Q: The target is rhodanese from Aerococcus, possibly a single domain of it, with this sequence: MNQVTIEEFYDIVKADGSVNILDVRPRELYEEGHVPGAVHFPLSEIEDHLDDLDKDQVYYVICHDGKGSKKGTEILDKNGFNAINVEKGVPDYPGELEK

The starting minibinder is: DEKEILREVGSALDLADIYYGPDLDNEYKKIRKAKKNISVKELKELVIDFKELSKDAKKAKKEGRAPNMPDSVLERLKQAIIDLEELVKKVENQ

The predicted pose of the binder on its target:
């Protein structure tokens, strides 16, 4: 499983503002605040929305504490997508969040 | 419709996954399976599983194993059971 620490992720986002980010948390938590530019991709709905993703792109998968994003990354990997798990989660993200 | 009901059931599971300590992988797998092939047998198994999940989550909160779980999560699990039971009836009548 490809993964990065939350600190490595922050550095990547700062360096490239067009990074693809999937937030697999429940809608309620996503709406309270998420990493800028993150797309809401709830864990329970990932397989419903695979057609929205591009197999030529790399997707960073983030959740609340790293548990859900690991599961989401595994689903994307099994379906042939380039996914990277973000260890820890949004509460540990050192940057500002958006709504 | 049937897929929207299963989407809302999945949303309840997403919330439970945040606050509930035990692994919910089996429940997630069953919801994904039900979305692909809606059948009375699979839906009835989901009802049983969600009833067990709801009962254990309520017990876990009462016993301090999930102290930060909002009551609204427990209510969403109860509503998911209701929605699944209605879906079973609908599919049985098809």
């Amino acid at each position: 499983m490809n993964q990065v620490t939350i600190e490595e992720f922050y550095d990547i986002v700062k360096a490239d503002g067009s990074v693809n980010i999937l937030d697999v948390r429940p809608r309620e938590l996503y709406e309270e605040g998420h990493v800028p530019g993150a797309v809401h991709f709830p864990l329970s709905e990932i397989e419903d929305h695979l057609d929205d993703l591009d197999k030529d792109q790399v997707y960073y998968v983030i959740c609340h504490d790293g548990k859900g994003s690991k599961k989401g990354t595994e689903i994307l990997d099994k379906n042939g997508f380039n996914a990277i798990n973000v260890e820890k989660g949004v509460p540990d993200y050192p940057g500002e969040l958006e709504k | 419709d049937e897929k929207e009901i299963l989407r809302e059931v999945g949303s309840a599971l997403d919330l439970a996954d945040i606050y509930y300590g035990p692994d919910l992988d089996n429940e997630y797998k069953k919801i994904r399976k039900a979305k692909k092939n809606i059948s009375v047998k699979e839906l009835k198994e989901l009802v049983i599983d969600f009833k067990e999940l709801s009962k254990d989550a309520k017990k876990a909160k009462k016993e301090g194993r999930a102290p930060n779980m909002p009551d609204s999560v427990l209510e969403r699990l109860k509503q998911a059971i209701i929605d699944l039971e209605e879906l079973v009836k609908k599919v049985e009548n098809q």

A: All structures and binding outcomes here come from computation, and none has been measured.

Q: The first trial is Y28K, in the binder's second helix. What happens?

A: The result is a much poorer predicted binder. The tyrosine rests against the target's L43 and S44, whereas with lysine no reliable bound arrangement emerges. A flexible, charged chain is probably a poor substitute for a broad ring there. The starting design stays.

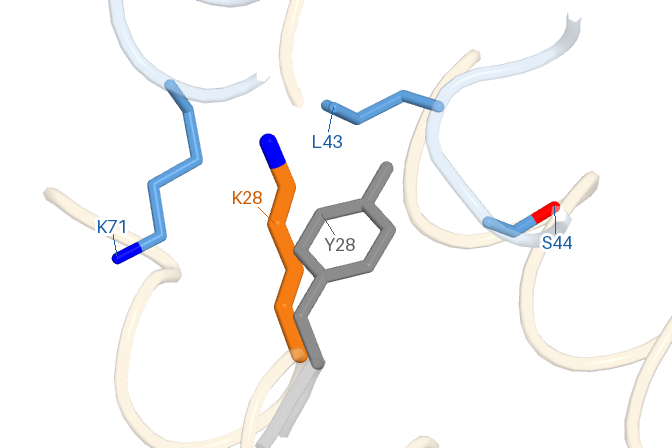
Y28K with target residues L43, S44 and K71, showing the old side chain in gray, the new one in orange and the target's residues in blue. These views use one predicted model apiece and draw its polar contacts as dashes; the discussion ignores those that don't recur across predictions.

Q: What about R32N, a turn further along that helix?

A: The modelled interface improves. Arginine lies against the target's E47 and forms a salt bridge with it, while asparagine keeps the contact without the charge pairing. That salt bridge seems dispensable, though the contacts don't explain the gain. R32N is carried forward into the best design so far.

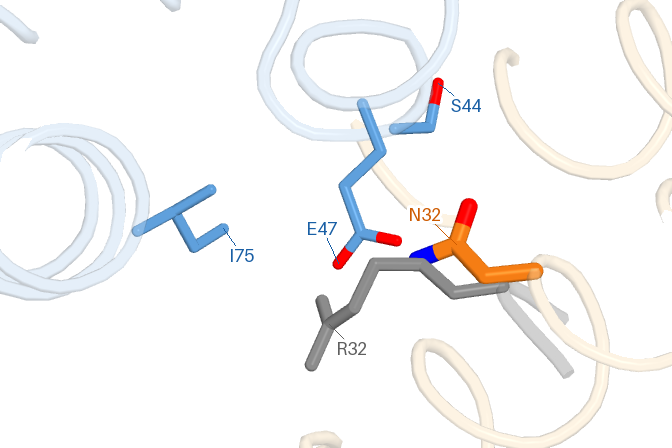
R32N with target residues S44, E47 and I75.

Q: And L24I, in the loop between the binder's first two helices?

A: It is predicted to be harmless, with no clear benefit. Both leucine and isoleucine only graze the target's K71, so the different branching probably matters little. L24 stays.

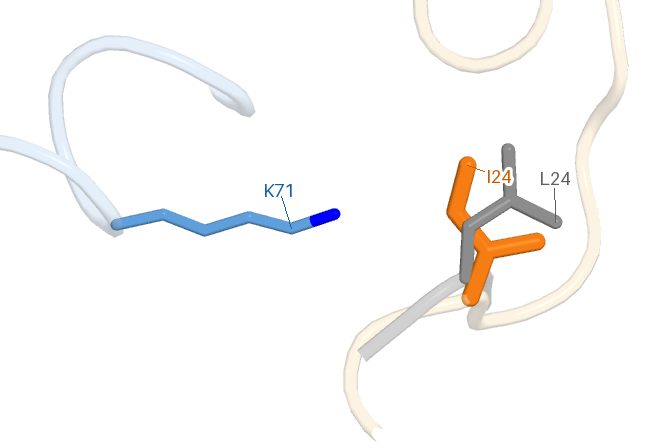
L24I with target residue K71.

Q: How does D14T fare, in the binder's first helix?

A: The modelled interface deteriorates sharply. Aspartate nestles against the target's P26 and S44, hydrogen bonding to both the backbone and the side chain of S44. With threonine, the binder has no dependable placement. A shorter, branched, neutral side chain presumably cannot reproduce those bonds, and the edit is dropped.

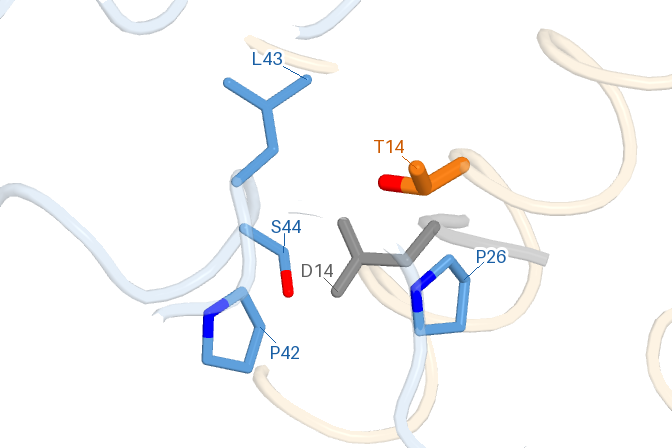
D14T with target residues P26, P42, L43 and S44.

Q: What does G10N do, one turn earlier?

A: It is predicted to be very harmful. The binder's glycine makes a backbone hydrogen bond to the target's S44, and asparagine leaves the binding arrangement uncertain. Having no side chain may be what lets the helix approach so closely. G10 stays.

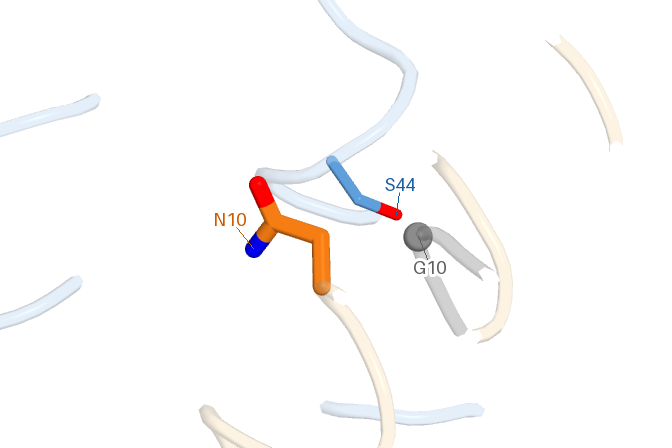
G10N with target residue S44.

Q: Next is D25E, at the start of the binder's second helix.

A: Predicted binding is about the same. Aspartate forms a salt bridge with the target's K71, while the longer glutamate has no lasting contact. This pairing appears to add little, perhaps because other binder carboxylates lie near K71. The edit is not kept.

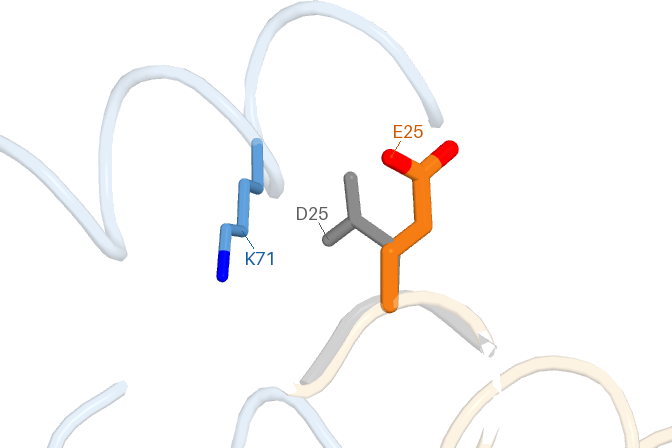
D25E with target residue K71.

Q: What happens with Y28R?

A: This is a far poorer predicted binder than the best design so far. Arginine still meets the target's L43 and S44, but brings positive charge close to its K71. The binder's D14, N32 and K35 also lose their close fit with the target's P26, E47 and D48, respectively. Both positive replacements do badly, suggesting that an uncharged ring suits this spot, so Y28 stays.

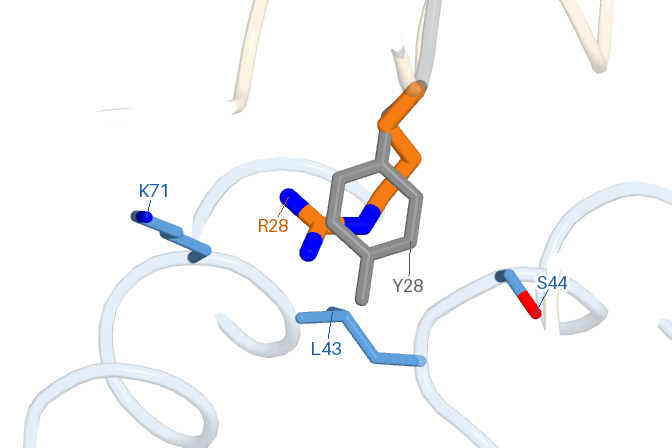
Y28R with target residues L43, S44 and K71.

Q: And I31L, also in the binder's second helix?

A: It gives a better predicted binder. Isoleucine has no consistent target contact, whereas leucine just brushes the target's S44. So light a touch hardly explains the gain, though leucine generally suits helices better and may help this one settle. I31L joins R32N in the best design so far.

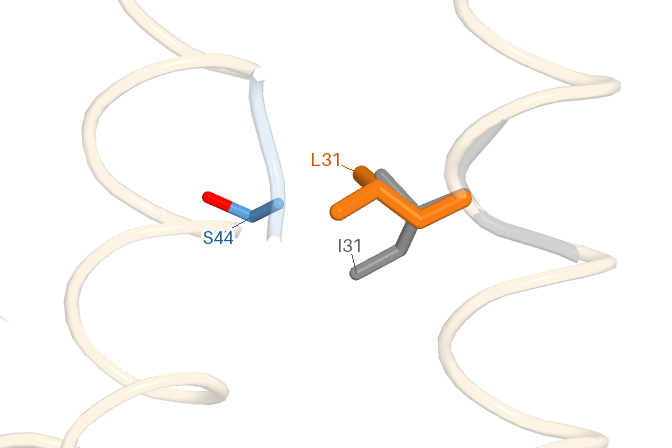
I31L with target residue S44.

Q: How does D14E compare?

A: The edit is predicted to be strongly harmful. Glutamate keeps aspartate's contacts with the target's P26 and S44, hydrogen bonds included. Elsewhere, however, the binder loses G10's bond to the target's S44, L15's contact with its E28 and D23's salt bridge with its K71. The extra methylene may push the helix out of position, so charge alone seems insufficient. D14 stays.

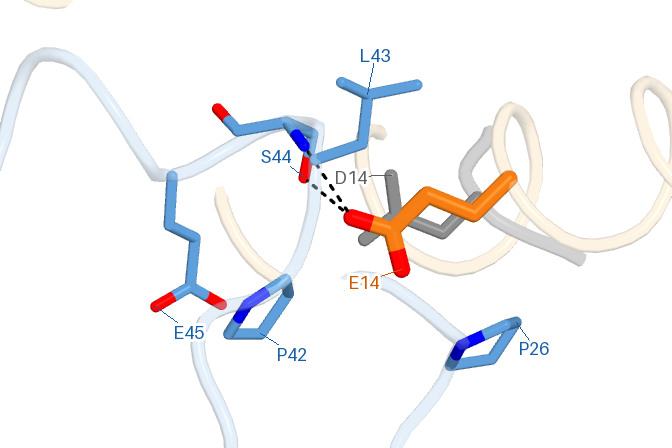
D14E with target residues P26, P42, L43, S44 and E45.

Q: What about G21P, in the loop after the binder's first helix?

A: The modelled interface is essentially unchanged. Glycine and proline each make only glancing contact with the target's K67. The loop apparently tolerates a stiffer backbone without profiting from it, and G21 stays.

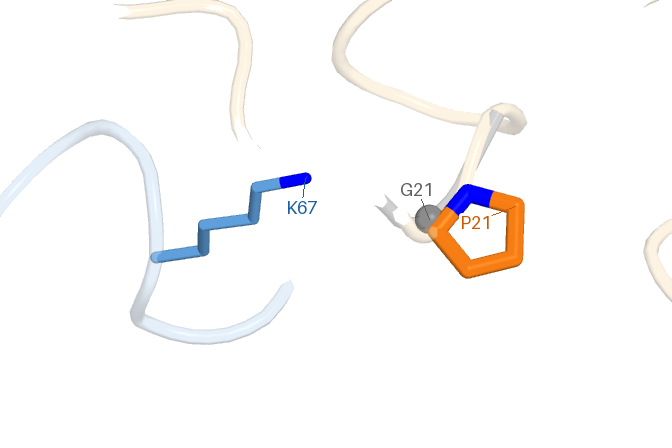
G21P with target residue K67.

Q: What comes of D14Y?

A: A much poorer predicted binder results. Aspartate's hydrogen bonds to the target's S44 give way to a complex with no trustworthy arrangement. The ring is probably too bulky for the space beside the target's P26, and the edit is discarded.

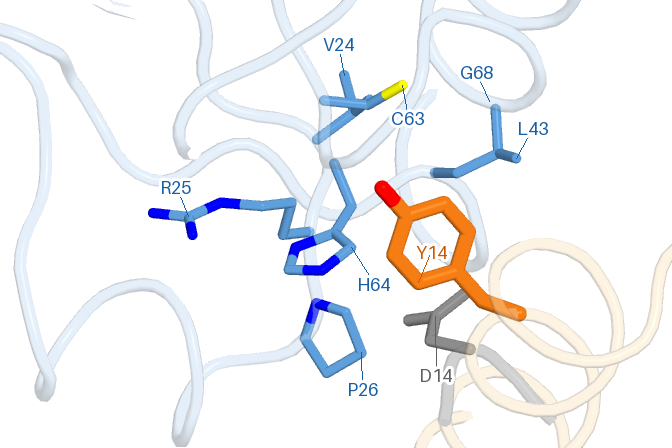
D14Y with target residues V24, R25, P26, L43, C63, H64 and G68.

Q: And Y19I, at the end of the binder's first helix?

A: The modelled interface deteriorates badly. Tyrosine only skims the target's L29, isoleucine makes no regular contact, and the binder's D23 loses its salt bridge to the target's K71. These changes seem too small to explain the drop, so the ring may be supporting the binder's own shape. Y19 stays.

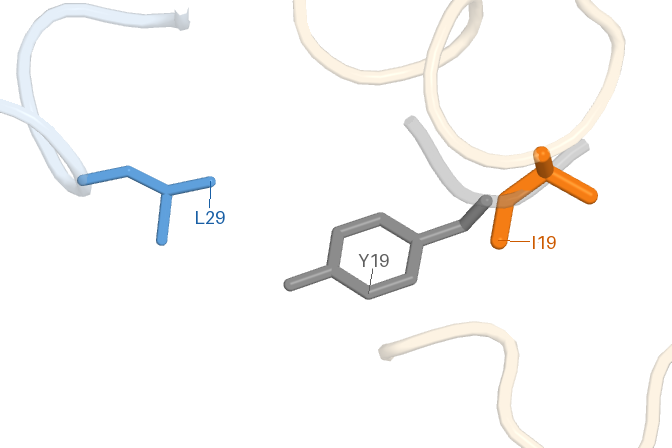
Y19I with target residue L29.

Q: What does K35Y do, late in the binder's second helix?

A: It is predicted to do considerable harm. Lysine hydrogen bonds to the backbone of the target's S44 and forms a salt bridge with its D48, while tyrosine merely leans on D48. The binder's K3 picks up a salt bridge to D48, but its L15, I18 and D23 lose contacts with the target's E28, L29 and K71, respectively. The lysine's amine probably helps seat the whole binder, and K35 stays.

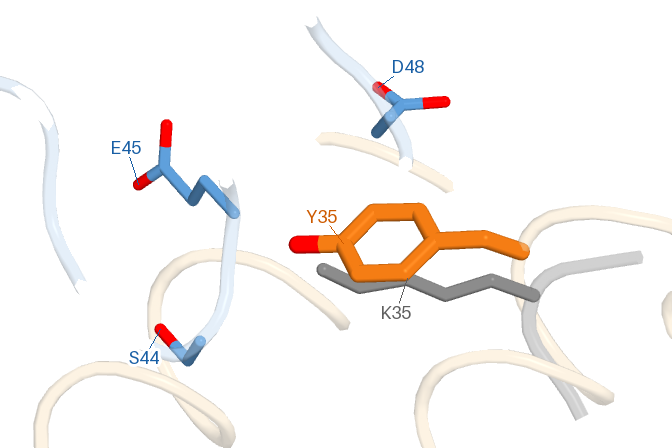
K35Y with target residues S44, E45 and D48.

Q: How does D14L turn out?

A: The design becomes a far poorer predicted binder. Leucine touches the target's P26, P42 and L43, but cannot make aspartate's hydrogen bonds to S44. The binder's G10 also loses its bond to S44, and its D23 and K36 lose salt bridges to the target's K71 and E47. Nonpolar contact apparently cannot replace the polar fit, so D14 stays.

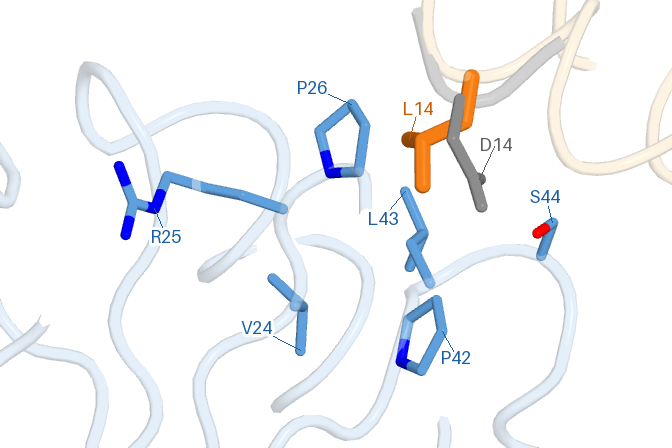
D14L with target residues V24, R25, P26, P42, L43 and S44.

Q: And K36R, in the binder's second helix?

A: The edit is predicted to be neutral. Lysine and arginine both form a salt bridge with the target's E47, so either positive group seems to serve. K36 stays.

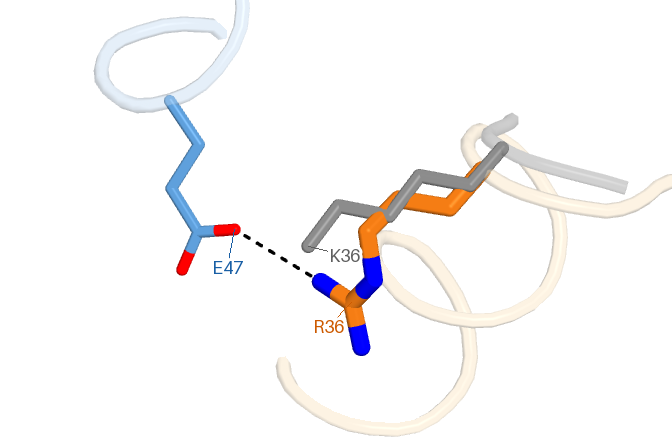
K36R with target residue E47.

Q: What about R76Y, in the binder's fourth helix?

A: The modelled interface deteriorates. Arginine reaches the target's E28 in a salt bridge, while tyrosine finds no stable partner on the target. Losing that charge pair is the likely cost, and R76 stays.

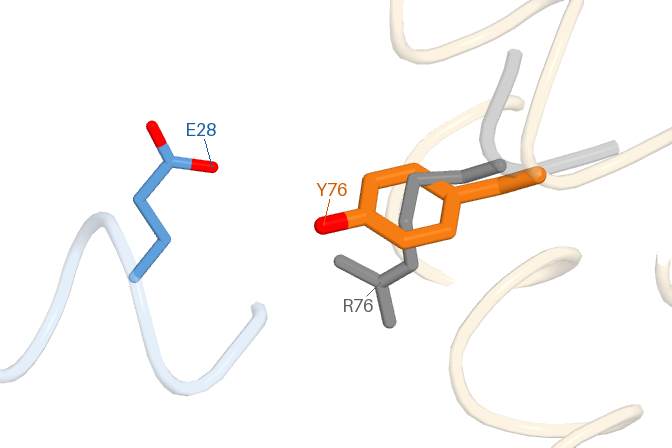
R76Y with target residue E28.

Q: What happens with D23T, in the loop after the binder's first helix?

A: It is predicted to be harmless, though no real help. The salt bridge to the target's K71 fades to a faint touch, and the binder's N32 gains a hydrogen bond to the target's E47. The new bond may compensate, or the bridge may matter little, so its loss in earlier trials probably doesn't explain those large drops by itself. D23 stays.

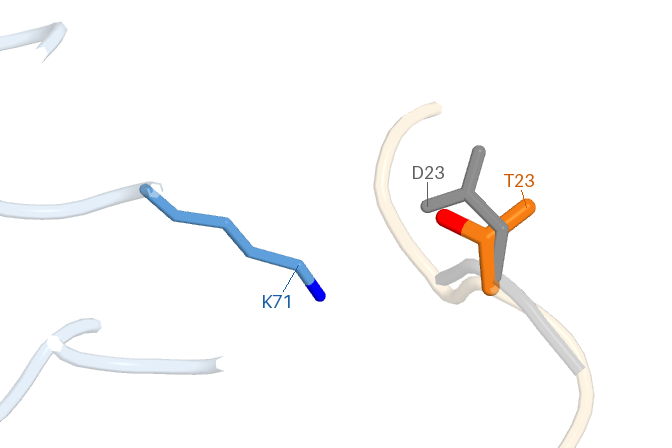
D23T with target residue K71.

Q: And D14G?

A: It is predicted to be very harmful. Glycine gives up aspartate's hydrogen bonds to the target's S44 and scarcely reaches its P26. The binder's S11 gains a hydrogen bond to the target's E28, but its G10, L15 and D23 lose their contacts with the target's S44, E28 and K71. Taken with the other replacements, this suggests that both aspartate's length and its carboxylate matter. The edit is dropped.

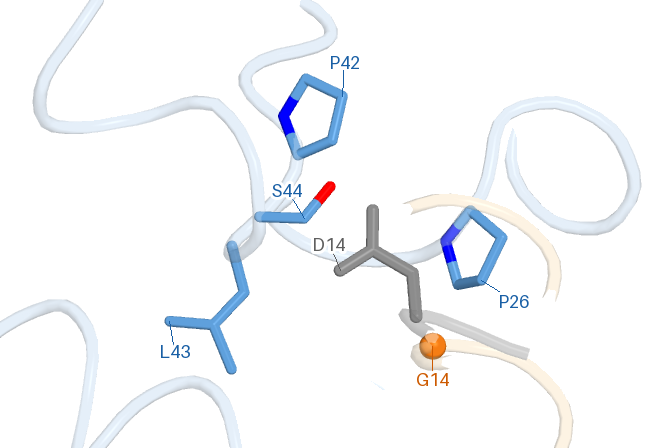
D14G with target residues P26, P42, L43 and S44.

Q: Which design is best overall?

A: The one carrying I31L and R32N, which is a better predicted binder than the start and has a confidently modelled interface. Its sequence is: DEKEILREVGSALDLADIYYGPDLDNEYKKLNKAKKNISVKELKELVIDFKELSKDAKKAKKEGRAPNMPDSVLERLKQAIIDLEELVKKVENQ

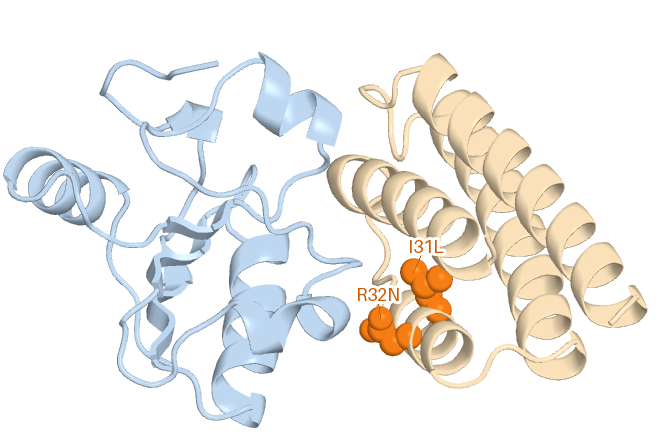
The whole final complex, with the target in pale blue, the binder in pale orange and the side chains that differ from the start as orange spheres.

Q: What does this target want from a binder?

A: The predictions favor a close fit around the target's S44. On the binder, that means glycine at 10 for a near approach, aspartate at 14 for hydrogen bonds, tyrosine at 28 against the target's L43 and S44, and lysine at 35 to reach both its S44 and D48.

Around that center, they favor the binder's R76 opposite the target's E28, along with Y19, L31 and N32, whose advantages the contacts leave unexplained. The binder's L15 and I18 supply nonpolar contact around the target's P26, though neither is varied here. Binder positions 21, 23, 24, 25 and 36 each tolerate the one replacement tried.

The predictions disfavor changing the size or chemistry of the binder's D14, adding bulk at 10, putting positive charge at 28, swapping Y19 for isoleucine, or trading the charges at 35 and 76 for tyrosine.